The target was an HTH marR-type domain-containing protein from Gemmata.

Target sequence: MPDPFSTLTERRLAVLKVLAKRGPLTIQQIAAETGSSRHAVERVLNYEWFERLNSGRASLFGLTEDGKQKVSECEST

Starting nanobody, numbered sequentially along the chain: QVQLQESGGGLVQAGGSLRLSCAASGNIFEIYYMGWYRQAPGKERELVAGILDNGRTNYADSVKGRFTISRDNAKNTVYLQMNSLKPEDTAVYYCAVQAILDPSEDDTDTYWGQGTQVTVSS

Predicted complex (target, then binder):
Amino acid sequence: MPDPFSTLTERRLAVLKVLAKRGPLTIQQIAAETGSSRHAVERVLNYEWFERLNSGRASLFGLTEDGKQKVSECEST
Amino acid sequence: QVQLQESGGGLVQAGGSLRLSCAASGNIFEIYYMGWYRQAPGKERELVAGILDNGRTNYADSVKGRFTISRDNAKNTVYLQMNSLKPEDTAVYYCAVQAILDPSEDDTDTYWGQGTQVTVSS
Repeated sequence: MPDPFSTLTERRLAVLKVLAKRGPLTIQQIAAETGSSRHAVERVLNYEWFERLNSGRASLFGLTEDGKQKVSECEST
Repeated sequence: QVQLQESGGGLVQAGGSLRLSCAASGNIFEIYYMGWYRQAPGKERELVAGILDNGRTNYADSVKGRFTISRDNAKNTVYLQMNSLKPEDTAVYYCAVQAILDPSEDDTDTYWGQGTQVTVSS
């Protein structure tokens, strides 16, 4: 299946927006939402905008304060 | 089997308040996230507020300062206090949880309520 994103940066921004809209998601859910492989999502999430949120055994990912700030910058014109 | 029972919706005048509740029941091992979403006619469903098992919360910008999410872990219940309501808050509000039902499972799934109508008149 062709990758819908031409750069890691484009995919990272897409994941940022999905998490801002949907709230916390697992890697599998993020992959489904963005049409990405699990491994591509893992690479995206290894960045300062994202963090693992859960205290239990499930891995939910969400936005750090830096990620939330980036969302706000993206929504500004 | 997980069942989500929403309550507290209704008709209210602008500036008014409503409190939504959602109780999760069934065979549930652990709930990691509870959230409220809303969908107005002709629009996509959007996140309103969410709360993690550690108490950390997040809100949509459009509701910050007006809405408050809370949870009662003993009852597996999430609440949404909605103050200073505006006509644009009119929507069907859905409760959702991310949970593991069987302790042999390592991944969560998302479970949805049937929704409750909130109508804010001017």

All structures and outcomes described here were computed predictions, and binding was never measured.

The call for the first mutant, D53G+D106Q+D107I, was that predicted binding went down. In the starting binder, D53 in CDR2 had no stable partner, while in CDR3 D106 grazed target R57 and D107 grazed target T26 and Q28. The mutant, with three fewer negative charges, could not be placed reliably on the target, so its contacts offered no explanation. The starting design remained the running best.

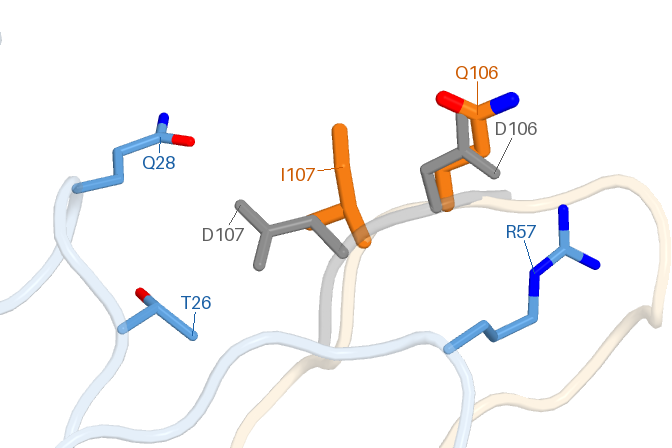
D107I and D106Q overlaid on the earlier pose near target T26, Q28 and R57, with old side chains gray, new ones orange and target residues blue. In every panel, a dashed line is a polar contact in that particular model; only those that persist from model to model count as bonds in the text.

With L52I+N58V, both in CDR2, affinity was expected to increase. L52 had rested against target L53 alone, whereas I52 also reached target P24, N54 and L60. V58 settled against target P24, where the polar asparagine had made no lasting contact. Nearby, binder D53 gained a hydrogen bond to target N54, and binder R56 met target L53. Fuller nonpolar coverage of this patch probably helped, and both edits were carried forward.

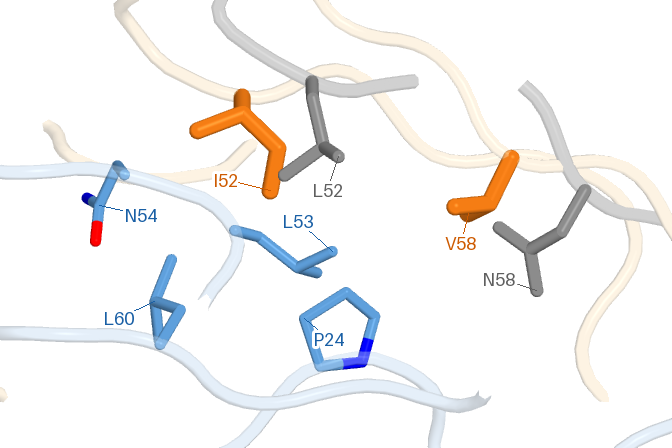
L52I and N58V with target P24, L53, N54 and L60.

The CDR3 mutant E105D+D107E was assessed next, and its modelled binding was on par with that of the running best. Position 105 hydrogen-bonded to target R57 through its backbone with either side chain. The longer E107 gave up aspartate's hydrogen bond to target T26 and formed one to target Q28, apparently an even exchange. Neither edit was kept.

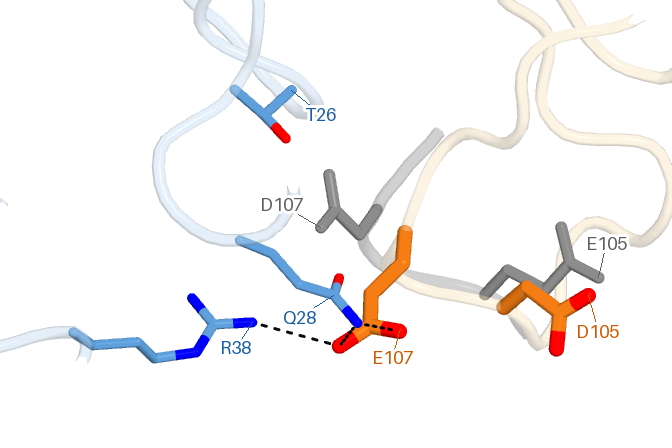
D107E and E105D with target T26, Q28 and R38.

For D106E+D107E+T110I, all in CDR3, predicted binding improved over the running best. Position 106 still only brushed target R57. E107 left target T26 but stayed against Q28 and formed a salt bridge with target R38, while I110 replaced threonine's hydrogen bond to target Q29 with packing. Target L60 gained contact with binder Y33 and Q98 and lost it with I52. Because the preceding mutant had carried D107E without this bridge or any gain, glutamate's value may have depended on its neighbours. All three edits were retained.

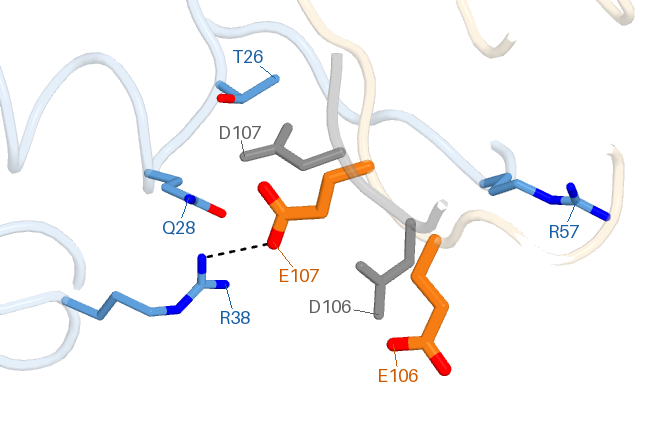
D107E and D106E with target T26, Q28, R38 and R57.

When Y32W+N54W was made, the binder was predicted to bind far worse. Y32 in CDR1 had lain against target A58, and binder N54 in CDR2 had hydrogen-bonded to the backbone of target L53. No dependable arrangement of the complex emerged. Two bulky indoles may have been too much for this edge of the interface, and the mutant was discarded.

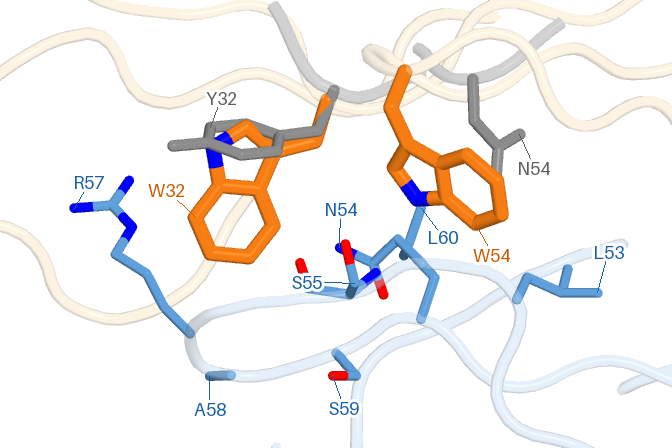
Y32W and N54W with target L53, N54, R57, A58 and neighbours.

The verdict on V58I+D109L was that computed binding stayed flat. In CDR2, isoleucine covered target P24 as valine had, and in CDR3 position 109 remained at the fringe of target Q29. Binder T108 gained a hydrogen bond to that glutamine, but framework L47 lost its hold on target K21 and G23, and binder Q98 left target L60. The running best was unchanged.

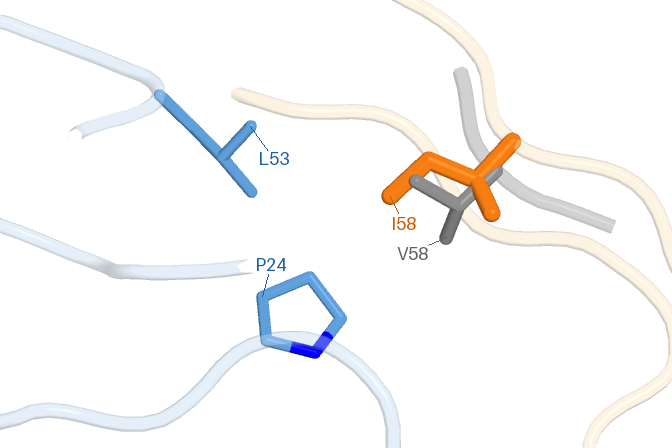
V58I with target P24 and L53.

In the case of I52L+D102S+T108P, affinity was predicted to rise. In CDR3, T108 had only skimmed the target, whereas P108 nestled against target T26 and A58 and hydrogen-bonded through its backbone to target Q29. Proline may have supplied compact nonpolar surface while stiffening the loop. S102 came just within reach of target R57, and the restored CDR2 leucine exchanged target P24 for L60, which binder Q98 released. The gain came although framework K64 now sat near the like-charged target K68. All three edits passed into the running best.

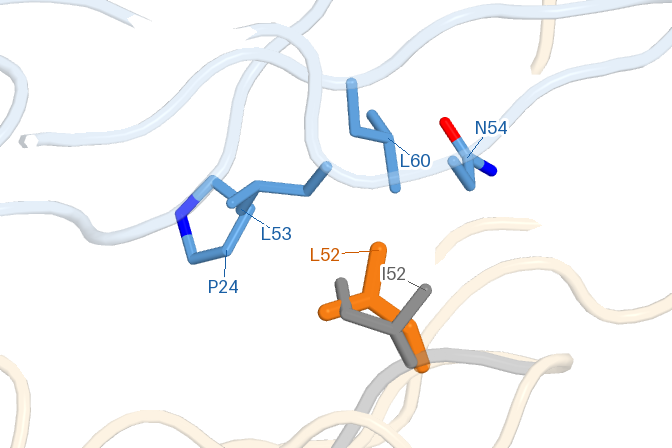
I52L with target P24, L53, N54 and L60.

The V58T+I100V+P108L mutant had much weaker predicted binding than the running best. Threonine put a hydroxyl in place of a valine methyl in CDR2 and lost target P24. In CDR3, the shorter V100 scarcely reached target R57, against which isoleucine had rested. L108 added target L60 but lacked proline's backbone hydrogen bond to target Q29. Any of these losses could have mattered, and a salt bridge from framework E44 to target K21 evidently did not compensate. The edits were dropped.

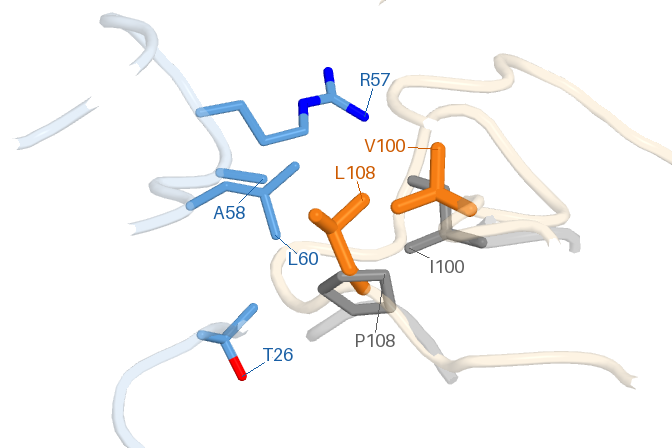
P108L and I100V with target T26, R57, A58 and L60.

With N54T+E107D, modelled binding deteriorated relative to the running best. T54 in CDR2 still touched target N54 but lost the hydrogen bond to the backbone of target L53. D107 in CDR3 kept its charge yet lost the salt bridge to target R38, leaving only glancing contacts. Both replacements plausibly lacked the reach of the residues they displaced, and neither was adopted.

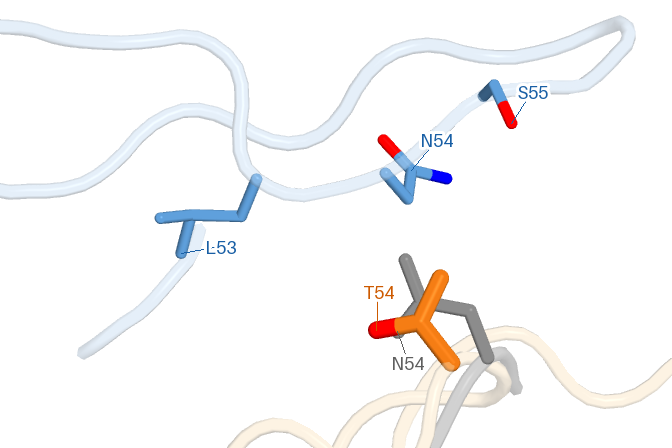
Binder N54T with target L53, N54 and S55.

Once L52Q+V58I+S102Y was introduced, the binder was expected to bind much worse. In CDR2, Q52 retained target L53 but lost target N54 and L60, and binder N54 lost its bond to the target backbone. I58 still covered target P24, while Y102 in CDR3 lost serine's faint contact with target R57. Since V58I had been tolerated earlier, a polar amide between the target's leucines was the likelier cause, although it was not tested alone. The running best stood.

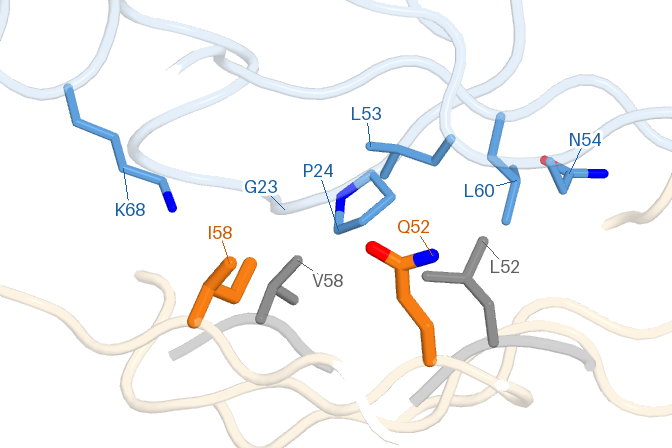
L52Q and V58I with target P24, L53, N54, L60 and neighbours.

For E105D+D109N, the call was that predicted binding was level. The backbone of CDR3 position 105 again held its hydrogen bond to target R57, and N109 gave up only a marginal contact with target Q29. Framework E44 gained a salt bridge to target K21 without evident benefit. These two loop side chains seemed to contribute little, and the edits were not retained.

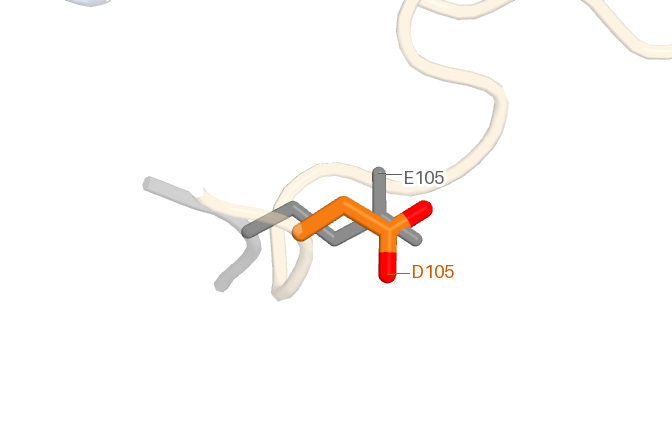
E105D, with no target residue close enough to be drawn.

Following Y33R+L52M+D53N, affinity was expected to decrease sharply. Y33 in CDR1 had covered target P24 and L60, and L52 in CDR2 had lain against target L53, N54 and L60, while D53 made only slight contact with target N54. The mutant had no credible bound position. Replacing an aromatic ring with a charge beside this nonpolar patch was one possible cause, and the edits were set aside.

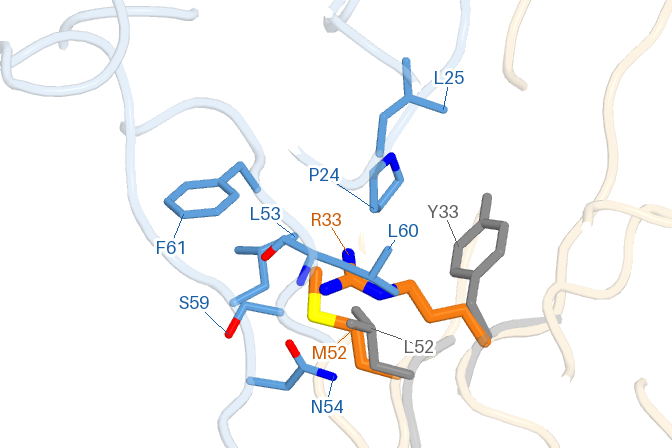
Y33R and L52M overlaid on the earlier pose near target P24, L53, N54 and L60.

Next came the CDR2 mutant L52Q+D53Y+N54L, whose computed binding was far weaker than that of the running best. It too could not be positioned with confidence. The edits removed the leucine that met target L53 and L60, enlarged a peripheral aspartate, and replaced the amide that bonded to the target backbone with a side chain unable to do so. This reversal of polar and nonpolar positions probably suited the surface poorly, and it was rejected.

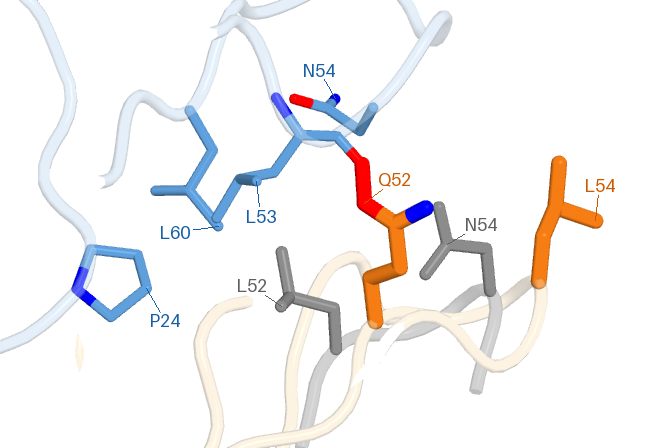
Binder L52Q and N54L with target P24, L53, N54 and L60.

For Y32E+V58W+E107Q, predicted binding deteriorated greatly. E32 in CDR1 traded the ring's packing against target R57 and A58 for contact with target G56 and a hydrogen bond to the R57 backbone. In CDR2, W58 spanned target P24 and L53, but binder L52 lost target N54 and L60, perhaps through crowding. Neutral Q107 in CDR3 stayed beside target Q28 without the salt bridge to R38. None of the edits was carried forward.

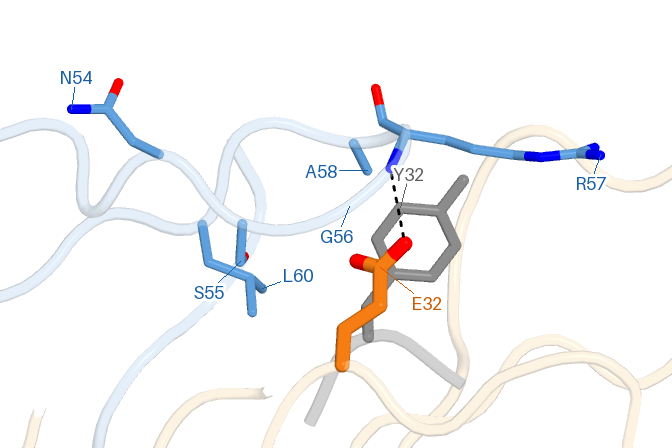
Y32E with target G56, R57, A58 and neighbours.

With L52F+E107V+D109N in place, the binder was modelled to bind far worse. F52 in CDR2 kept leucine's partners and added target P24, but binder V58 lost that proline, and binder Y37 and I100 lost their packing against target R22 and R57, respectively. The larger ring may have shifted the whole binder. In CDR3, V107 touched target Q28 but could not pair with R38, and position 109 remained marginal. The running best was retained.

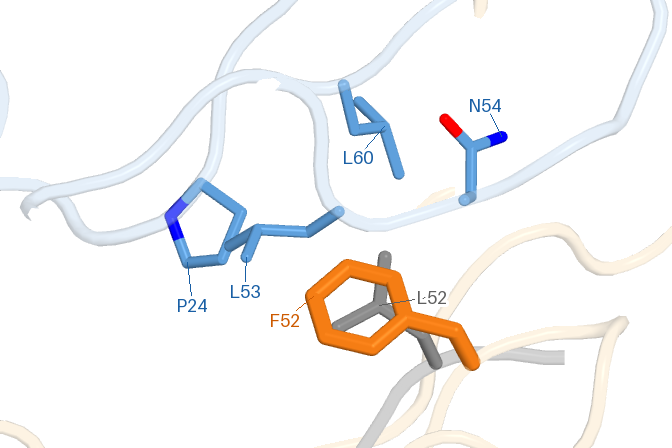
L52F with target P24, L53, N54 and L60.

The prediction for D53G+P108F was that binding fell steeply. F108 in CDR3 reached target T26, A58 and L60 but, like leucine before it, lacked the backbone hydrogen bond to target Q29. G53 in CDR2 lost only a light contact with target N54. Adding glycine and removing proline may have loosened both loops, although their effects could not be separated. Both edits were discarded.

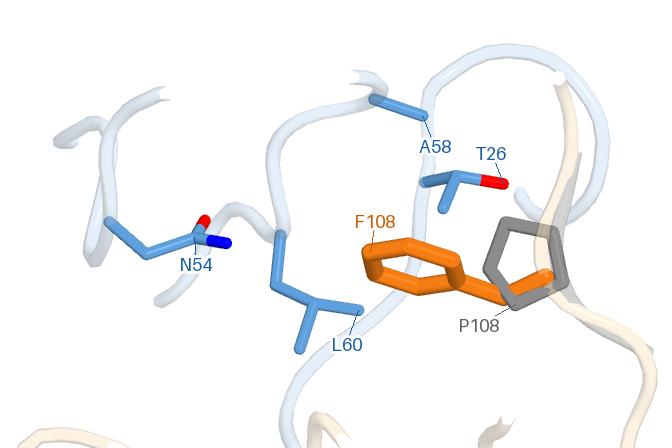
P108F with target T26, N54, A58 and L60.

With Y32W+E106L, affinity was expected to decrease. W32 in CDR1 kept target A58 but lost target R57, and L106 in CDR3 stayed peripheral, as glutamate had been. Binder Y33 and P108 parted from target L60 and A58, respectively, although binder E107 gained a hydrogen bond to target T26. The larger ring may have disturbed neighbouring packing, and the mutant was not kept.

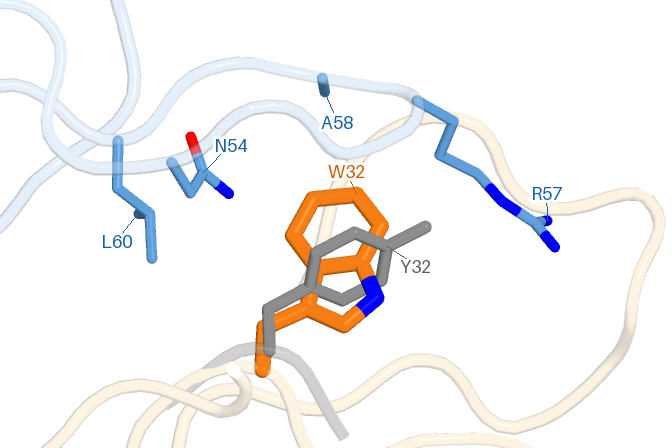
Y32W with target N54, R57, A58 and L60.

The best design overall was therefore the seventh mutant, which differed from the start by N58V+D102S+D106E+D107E+T108P+T110I, position 52 having returned to leucine. Its predicted binding was far better than that of the starting nanobody, and its interface was modelled with moderate confidence.

Final sequence: QVQLQESGGGLVQAGGSLRLSCAASGNIFEIYYMGWYRQAPGKERELVAGILDNGRTVYADSVKGRFTISRDNAKNTVYLQMNSLKPEDTAVYYCAVQAILSPSEEEPDIYWGQGTQVTVSS

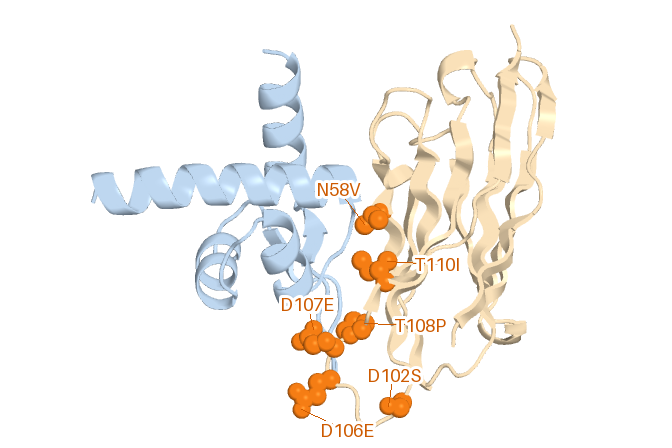
The whole final complex, with the target pale blue, the binder pale orange and side chains that differ from the start as orange spheres.

Taken together, the predictions favored a binder that covered target P24, L53 and L60 with tyrosine at 33 and modest aliphatic side chains at 52 and 58. Around this patch, they favored asparagine at 54 for the target backbone, glutamate at 107 to reach target R38, and proline at 108 against target T26 and A58, with binder I110 beside target Q29 and binder Y32 and I100 against target R57. Binder Y37, L47, R56 and Q98 supplied further polar contacts but were never varied, whereas positions 105 and 109 tolerated change. The predictions disfavored mutants with larger aromatics at 32, 52, 54, 58 or 108, polar replacements on the nonpolar patch, replacement of D53, or a shorter or uncharged residue at 107. Because every mutant combined edits, these preferences remained inferences, but they pointed to fit and well-placed polar partners over added bulk.